Q: The target is a DNA-binding phage protein.

Target sequence: MNKLKTLRKENNLTQEELAKKIGVNLRTLQKWENGESSIRTKNAEKLAKHFGVSVGYLLGYEDKVKKEFYKQLDLYNLDEFRKFRIKLNIELSLLNGILDNDYEKISDKVSYLNNFADKELKRGMENECLEPQELQELFELRNVASYFTSLVETLEQLQYNLKKLLEDTGKDT

Starting minibinder: MSERERRIRRELRAYADALAILASADPESDEEVRRAFEEAFDALASADGGPDLLEAFIRRMRP

This is the structural model for those sequences.
């Protein structure tokens, strides 16, 4: 349930007054408060700015997200955390490298790290007549390069999801 | 650098800080692991762009 009615009452506004301030039809605002229609992204941003709150708070996403978080946390065990922690350490190292290097675009920073992984994989494969231990190291290098590629895609998806969610809040569903 | 890019960098920094909390938890302690997840969640919830960061974080918790 969104927080629009709560925020409006806390600010001592009638539905008509808020509708006028935001530039929407009174009936539309009434439908938003009753949950009969979704608040689209443009209007959600206006309302959030007007009340000085996040779009997520306005739309009640934080309550839903917290419930899902604890559902996932209750399923977690130490073996799963150890696996996740290995990925976390690699992701954290790459993410800090991107943030510290002050590149113009996130995609450029991620591409730099991906190209490094590809170069190391190609260098390892150029030694086709390899001893069994060297073959295992080549597979490990390929696995590392694959992990970097997956991490690059994850970071790009995070950036896209952040942008998309800000644009999508308030859409009818 | 645009204002939009600065905001994305702040959001990624917040996400990195949350990962650091998890990375420092003792992997042998259920209590520390659970506390680290709760601290990471709270940090993301209070950050700029919190809903996006939380949704991405929960997605990373899933296999």
């Amino acid at each position: 349930m969104n927080k629009l009615k709560t925020l409006r009452k806390e600010n001592n506004l009638t539905q008509e007054e808020l509708a006028k301030k935001i530039g929407v039809n009174l009936r539309t605002l009434q439908k938003w408060e009753n949950g009969e229609s979704s608040i689209r992204t443009k209007n959600a941003e206006k309302l959030a700015k007007h009340f000085g709150v996040s779009v997520g708070y306005l739309l009640g996403y934080e309550d839903k997200v917290k419930k899902e978080f604890y559902k996932q946390l209750d399923l977690y065990n130490l073996d799963e955390f150890r696996k996740f922690r290995i990925k976390l350490n690699i992701e954290l190292s790459l993410l800090n490298g991107i943030l510290d290097n002050d590149y113009e675009k996130i995609s450029d920073k991620v591409s730099y790290l991906n190209n490094f992984a590809d170069k190391e994989l190609k260098r390892g494969m150029e030694n086709e007549c390899l001893e069994p231990q060297e073959l295992q190291e080549l597979f490990e290098l390929r696995n590392v390069a694959s992990y970097f590629t997956s991490l690059v895609e994850t970071l790009e998806q995070l950036q896209y999801n952040l942008k998309k969610l800000l644009e999508d809040t308030g859409k009818d569903t | 650098m645009s204002e939009r890019e600065r905001r994305i960098r702040r959001e990624l920094r917040a996400y990195a800080d949350a990962l650091a909390i998890l990375a420092s938890a003792d992997p042998e302690s259920d209590e520390e692991v659970r506390r680290a997840f709760e601290e990471a969640f709270d940090a993301l919830a209070s950050a700029d762009g919190g809903p996006d960061l939380l949704e991405a974080f929960i997605r990373r918790m899933r296999p």

A: All the structures and binding effects discussed here are computed, and none is measured.

Q: What does the first round, p.Phe37Val/p.Ile58Met, do to the binder?

A: Predicted affinity is far lower. In the parent, Phe37 on helix 2 nestles among the target's Phe69, Leu73, Tyr76, Phe81 and Phe84, while binder Ile58 on helix 3 meets target Val65 and Phe69. Valine probably fills that largely aromatic pocket poorly, but the variant cannot be placed reliably on the target, and either mutation could be responsible.

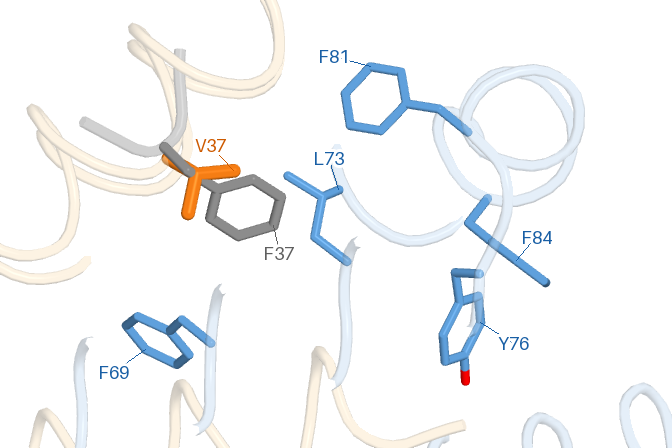
Binder p.Phe37Val, old side chain gray and new orange, with target Phe69, Leu73, Tyr76, Phe81 and Phe84 in blue. Dashes in these pictures mark polar contacts in a single prediction; the discussion ignores those that don't recur across predictions.

Q: What about p.Leu22Val/p.Phe37Ala?

A: It comes out behind the parent in the prediction. Binder Leu22, on helix 1, originally rests against target Leu88, and alanine at 37 removes the ring from the pocket. Shortening both side chains plausibly buries less hydrophobic surface, though the new contacts are uncertain.

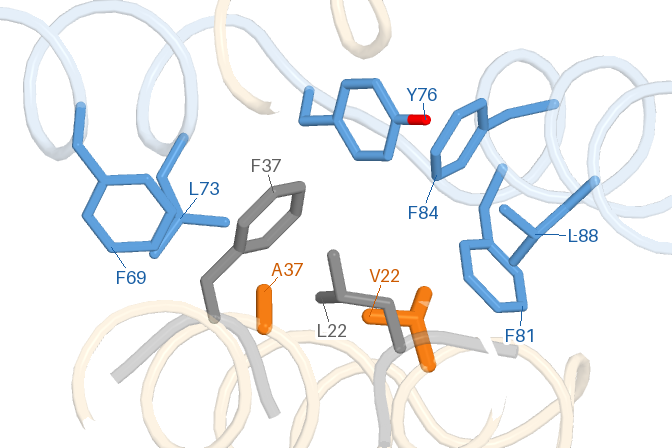
Binder p.Leu22Val/p.Phe37Ala with target Phe69, Phe81, Phe84 and Leu88.

Q: How does p.Leu12Tyr/p.Leu54Trp fare?

A: Its predicted affinity is much lower. The parent's Leu12 on helix 1 lies against target Leu99, and its Leu54 on helix 3 against target Val65. Bulky rings may not fit where these leucines do, but there is no dependable bound structure to confirm that.

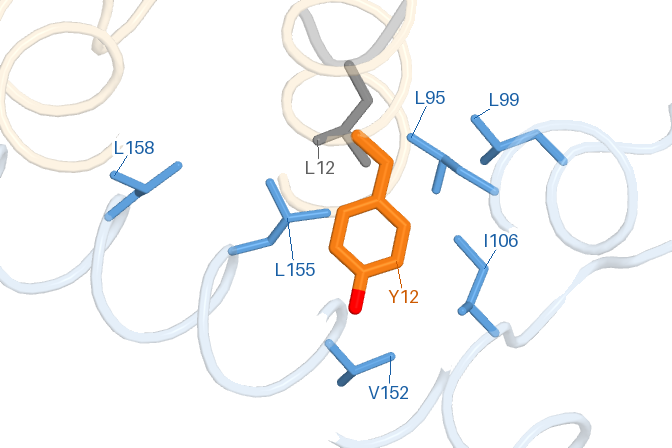
Binder p.Leu12Tyr among target Leu95, Leu99, Ile106 and Leu155.

Q: And p.Ala45Lys/p.Leu53Met/p.Leu54Phe/p.Met61Phe?

A: That falls far behind in the prediction, with its placement unresolved. In the parent, Ala45 only grazes target Glu62, Leu53 has no lasting contact, and Leu54 meets target Val65. Binder Met61, on helix 3, has more to lose: it fits against target Phe69, Gln72 and Leu73, where a rigid ring may adapt less well than flexible methionine.

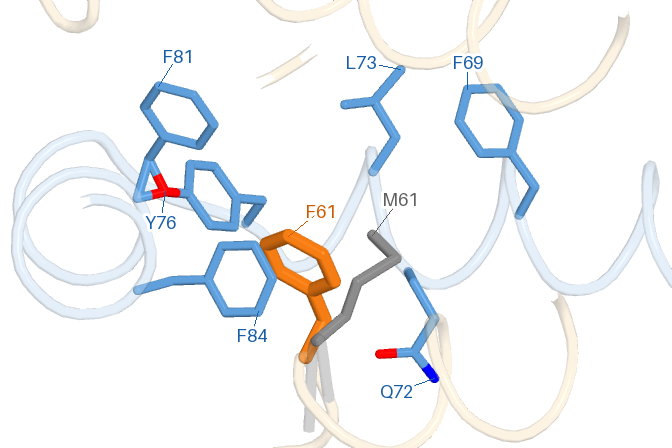
Binder p.Met61Phe with target Phe69, Gln72, Leu73 and Tyr76.

Q: What happens with p.Arg13Tyr/p.Arg62Tyr?

A: Predicted affinity drops sharply. Binder Arg13 on helix 1 leans on target Leu99, and binder Arg62, in the tail, touches target Gln72 and forms a salt bridge with Glu68. Tyrosine cannot keep that charge pairing, which may contribute, although the variant's own contacts are unclear.

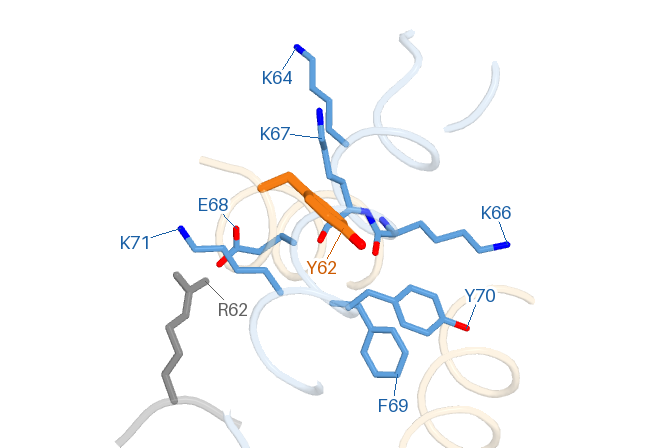
Binder p.Arg62Tyr overlaid on the parent's pose, near target Lys67, Glu68 and Lys71.

Q: How about p.Arg13Ile/p.Ala45Lys?

A: This also ends up far behind in the prediction, without a trustworthy bound arrangement. Isoleucine might seem suited to target Leu99, and lysine on helix 2 to target Glu62, so the parent's contacts do not explain the result.

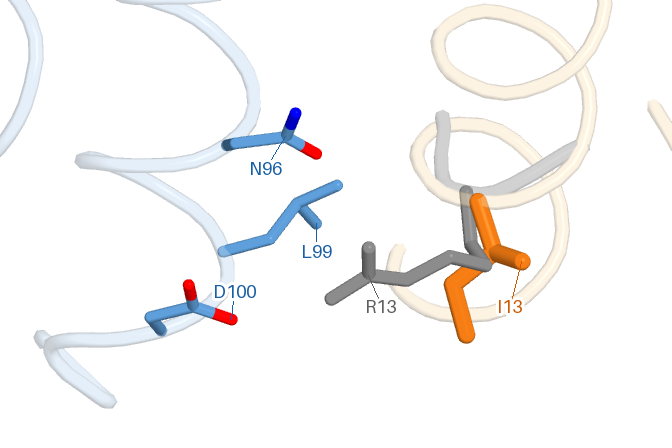
Binder p.Arg13Ile overlaid on the parent's pose, beside target Asn96, Leu99 and Asp100.

Q: What comes of p.Glu28Phe/p.Val33Glu?

A: Predicted affinity is far lower, so the starting design remains the parent. Its loop residue Glu28 pairs with target Arg82, and its Val33 on helix 2 touches target Phe81. Removing a salt bridge and putting a negative charge beside a ring could both be costly, but how the variant sits is uncertain.

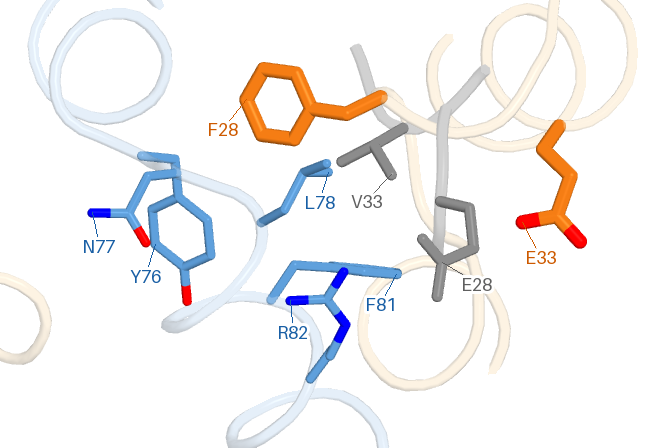
Binder p.Glu28Phe/p.Val33Glu overlaid on the parent's pose, with target Leu78, Phe81 and Arg82.

Q: And p.Asp30Glu/p.Arg60Ser?

A: Predicted affinity is higher, and this becomes the parent. Binder position 30 on helix 2 keeps its contact with target Leu78. On helix 3, Arg60 gives up target Phe84 and a salt bridge to Glu91; the serine instead meets target Tyr147 and makes a backbone hydrogen bond to Lys87. A smaller residue may let the helix settle better, though neither mutation is tested alone.

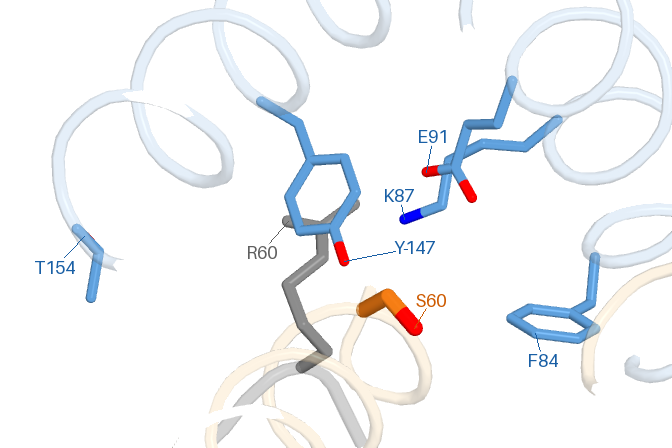
Binder p.Arg60Ser with target Phe84, Lys87, Glu91 and Tyr147.

Q: What does p.Phe37Leu/p.Met61Trp do?

A: It comes out far behind the new parent in the prediction. Binder Phe37 and Met61 share target Phe69, Leu73 and Tyr76. Both replacements are hydrophobic, yet no convincing complex emerges, suggesting that this pocket needs a particular shape as well as a greasy surface.

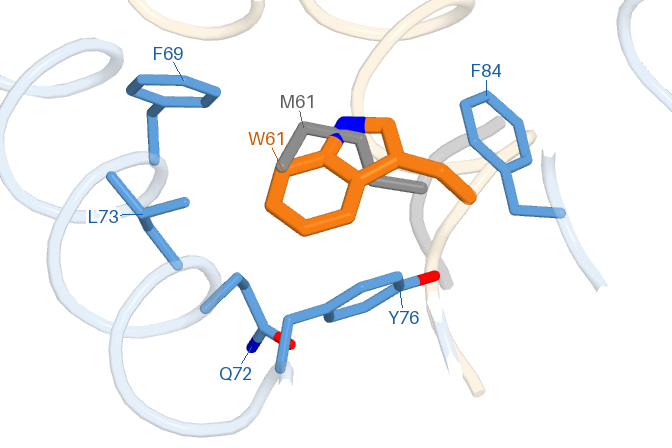
Binder p.Met61Trp with target Phe69, Leu73, Tyr76 and Phe84.

Q: Where does p.Pro27Asp/p.Val33Arg land?

A: About level in the prediction, so the parent stays. Binder Pro27, in the loop, touches target Phe81 and Arg85; aspartate there meets target Leu78 and Phe81 and forms salt bridges with Arg82 and Arg85. Binder Arg33 keeps target Phe81 and adds Leu78. The cost of taking charged groups out of water may cancel the new attractions.

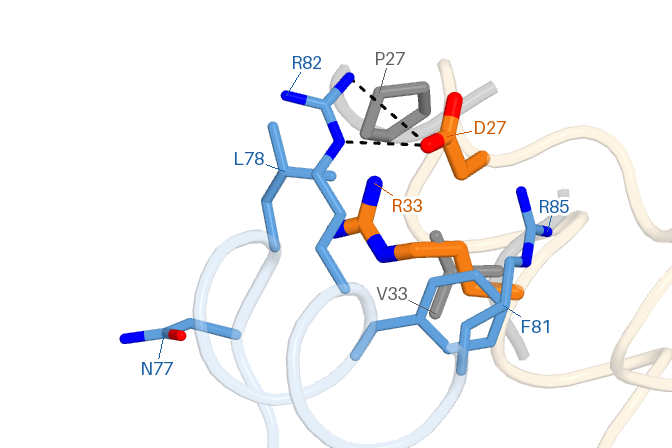
Binder p.Pro27Asp/p.Val33Arg with target Leu78, Phe81, Arg82 and Arg85.

Q: What about p.Met1Ser/p.Glu5Asp/p.Glu11Asp/p.Leu12Phe?

A: Predicted affinity is essentially unchanged, and the mutations are not kept. Binder Leu12 by now touches target Leu95, Leu99 and Ile106, and phenylalanine extends this to Leu151 and Val152. However, shortening binder Glu11 loses a hydrogen bond to target Gln159. Binder Asp5 picks up target Lys105, while the serine makes no lasting contact. Gains and losses may balance.

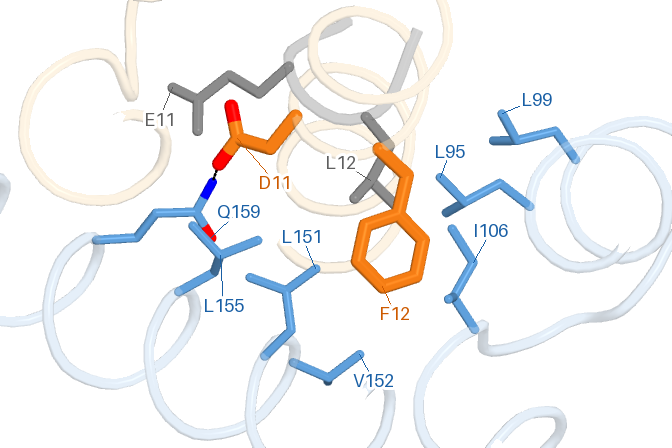
Binder p.Glu11Asp/p.Leu12Phe with target Leu99, Ile106, Leu151, Val152 and Gln159.

Q: How does p.Ala23Val/p.Phe41Tyr turn out?

A: It comes out ahead in the prediction, and both mutations carry forward. On helix 1, Ala23 offers a backbone hydrogen bond to target Arg85. Valine instead fits against target Leu88, Asn89 and Leu92, while binder Ala25 takes over that bond. On helix 2, Tyr41 retains target Lys66 and Phe69 but loses Val65. The valine's added hydrophobic contact is a plausible reason, though its effect is not isolated.

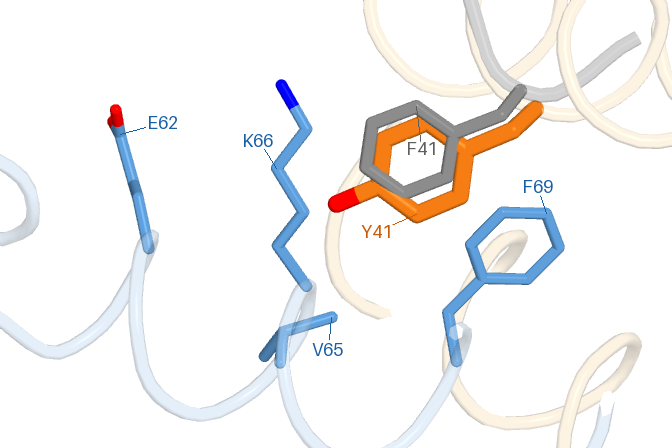
Binder p.Phe41Tyr with target Glu62, Val65, Lys66 and Phe69.

Q: And p.Glu5Ser/p.Glu38Asn/p.Asp52Glu/p.Met61Ile?

A: Predicted affinity is lower. Binder Ile61 keeps target Phe69, Gln72 and a backbone hydrogen bond to Tyr76, but lacks methionine's reach to Leu73 and Phe84. Binder Ser5 loses target Lys105 and Ile106, binder Glu52 loses target Leu155, and binder Asn38 retains only the hydrogen bond to target Tyr70. The interface thins in several places, any of which might matter.

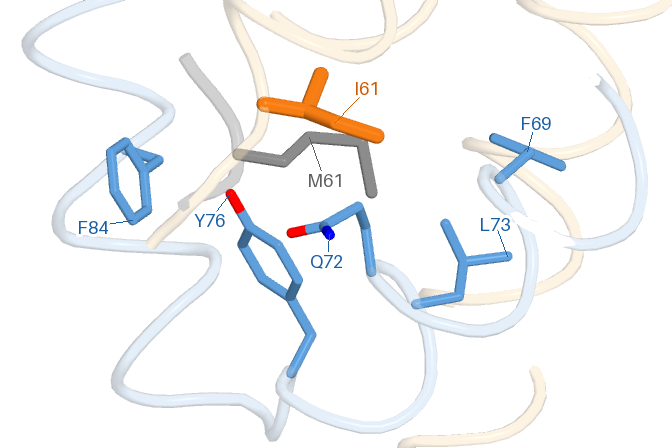
Binder p.Met61Ile with target Phe69, Gln72, Leu73 and Phe84.

Q: What is the result of p.Ala16Met/p.Met61Phe?

A: The prediction puts it far behind. On helix 1, Met16 adds target Leu92, Asn96 and Leu99 to alanine's contact with Leu95, while binder Phe61 loses target Leu73. The binder's N-terminal end also gives up contacts with target Asp102 and Glu156 and a hydrogen bond to Ile106. The extra bulk may shift the binder, outweighing the local gains.

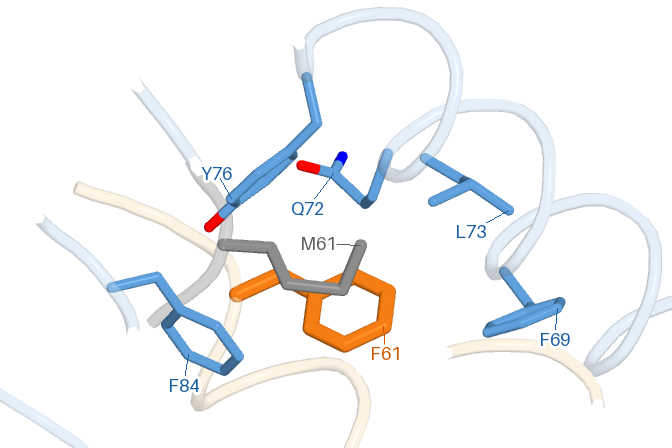
Binder p.Met61Phe with target Phe69, Leu73, Tyr76 and Phe84.

Q: How about p.Phe37Met/p.Asp52Tyr/p.Leu53Val/p.Phe57Asn?

A: Predicted affinity is much lower. Binder Phe37 and Phe57 both lie against target Phe84, and neither replacement does. On helix 3, Tyr52 trades target Leu155 for Tyr61, Val65 and Leu158, and binder Val53 adds target Leu155 to Leu151. These gains apparently cannot make up for the aromatic contacts lost around target Phe84.

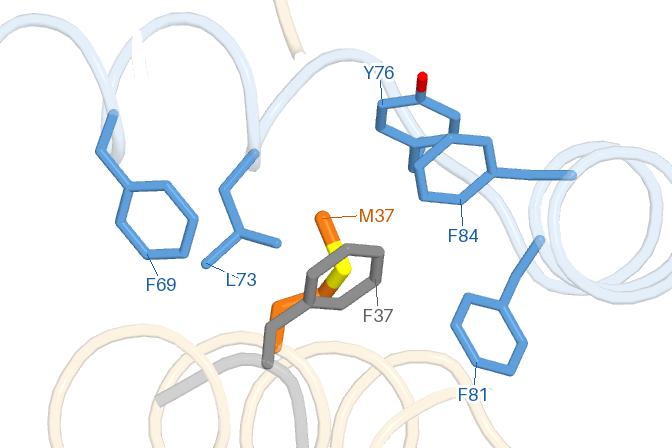
Binder p.Phe37Met with target Phe69, Tyr76, Phe81 and Phe84.

Q: What follows from p.Arg7Asn/p.Val23Asp/p.Phe37Tyr/p.Asp52Tyr?

A: It trails far behind in the prediction, and its position on the target is unsettled. The parent's Arg7 hydrogen-bonds to target Gln159, and its Asp52 touches target Leu155. Aspartate at 23 would bring charge to target Leu88 and Leu92, and tyrosine at 37 would push a hydroxyl into the hydrophobic pocket. Either could be unfavorable.

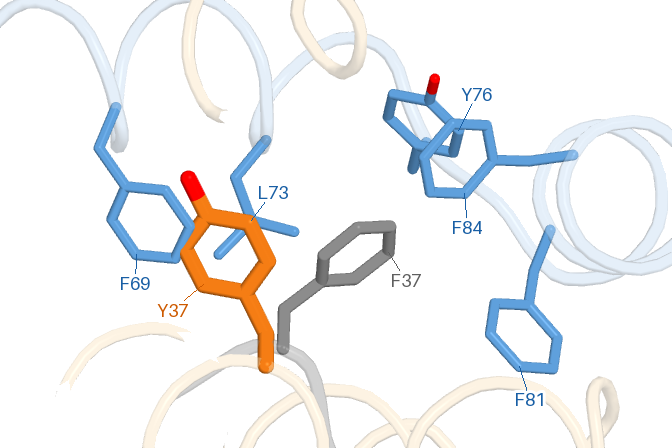
Binder p.Phe37Tyr overlaid on the parent's pose, among target Phe69, Leu73, Phe81 and Phe84.

Q: And p.Arg4Gln/p.Arg7Tyr/p.Ala56Glu/p.Arg62Gly?

A: Predicted affinity is higher, making this the parent. On helix 3, Ala56 only skims target Leu151, whereas glutamate lies along target Tyr147 and Leu151, with a hydrogen bond to Ser150 and a backbone one to Tyr147. On helix 1, Gln4 keeps target Glu156 and adds Gln159, while binder Tyr7 still touches Gln159 but exchanges the hydrogen bond for contact with target Leu155. Binder Pro51, Asp52 and Glu55 also engage target Tyr61. Together these seem to outweigh the salt bridge to target Glu68 lost with binder Arg62.

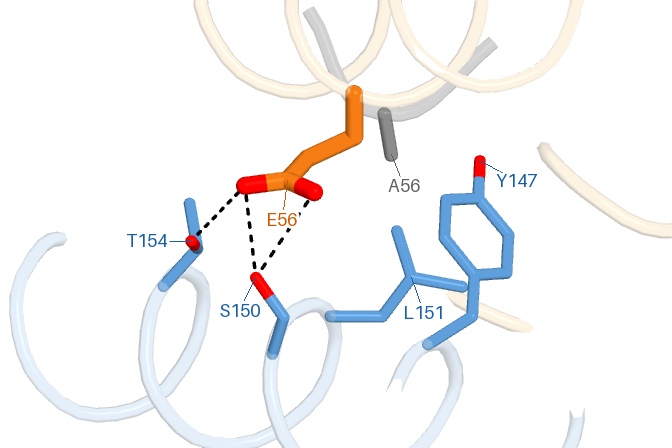
Binder p.Ala56Glu with target Tyr147, Ser150, Leu151 and Thr154.

Q: What does p.Glu3Gln/p.Glu5Asp do?

A: Predicted affinity stays about the same, and the parent is retained. On helix 1, position 3 only brushes target Gln159 either way. Binder Asp5 loses glutamate's close fit against target Lys105 and Ile106 but keeps the hydrogen bond to the Ile106 backbone, which may be the more useful interaction.

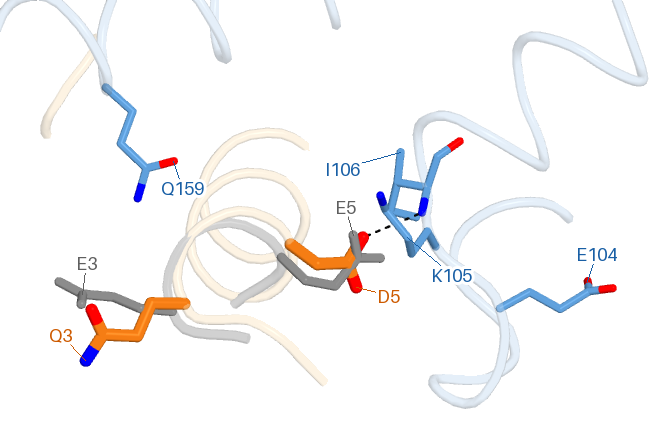
Binder p.Glu3Gln/p.Glu5Asp with target Glu104, Lys105, Ile106 and Gln159.

Q: Which design is best overall?

A: The one combining p.Asp30Glu/p.Arg60Ser, p.Ala23Val/p.Phe41Tyr and p.Arg4Gln/p.Arg7Tyr/p.Ala56Glu/p.Arg62Gly. Its predicted affinity is far higher than the starting design's, and its interface is modelled with confidence.

Final sequence: MSEQERYIRRELRAYADALAILVSADPESEEEVRRAFEEAYDALASADGGPDLLEEFIRSMGP

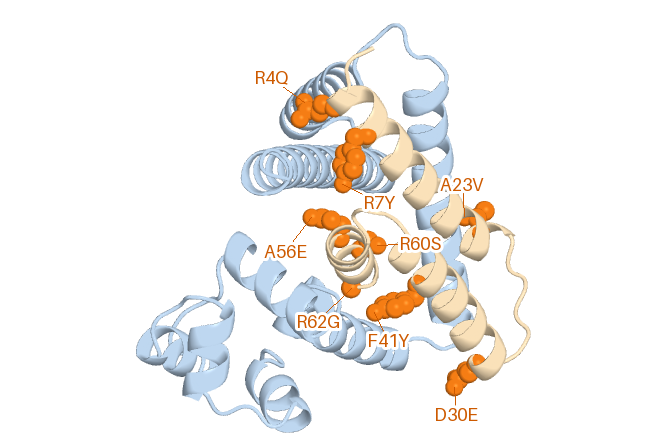
The whole final complex, target pale blue and binder pale orange, with side chains that differ from the start as orange spheres.

Q: So what does this target want from a binder?

A: The predictions favor a closely fitted hydrophobic center: binder Phe37 and Met61 in the pocket lined by target Phe69, Leu73, Tyr76, Phe81 and Phe84, with binder Phe57 alongside. Every variant replacing Phe37 or Met61 comes out behind, although always in company with other mutations.

Along helix 1, they favor nonpolar residues at 12, 16, 19, 22 and 23, facing target Leu88, Leu92, Leu95 and Leu99. Valine suits 23, and 12 appears to accept leucine or phenylalanine. Toward the target helix carrying Tyr147 and Gln159, the favored combinations include a small serine at binder 60, a hydrogen-bonding glutamate at 56 and tyrosine at 7. An acidic residue at binder 5 preserves the bond to the backbone of target Ile106.

The predictions argue against reshaping the central anchors and, more tentatively, against added bulk at binder 16 or 54, negative charge at 23 or 33, and replacing Arg13. Salt bridges alone are a poor guide: adding them at binder 27 brings no net predicted gain, while designs that give them up at 60 and 62 come out ahead.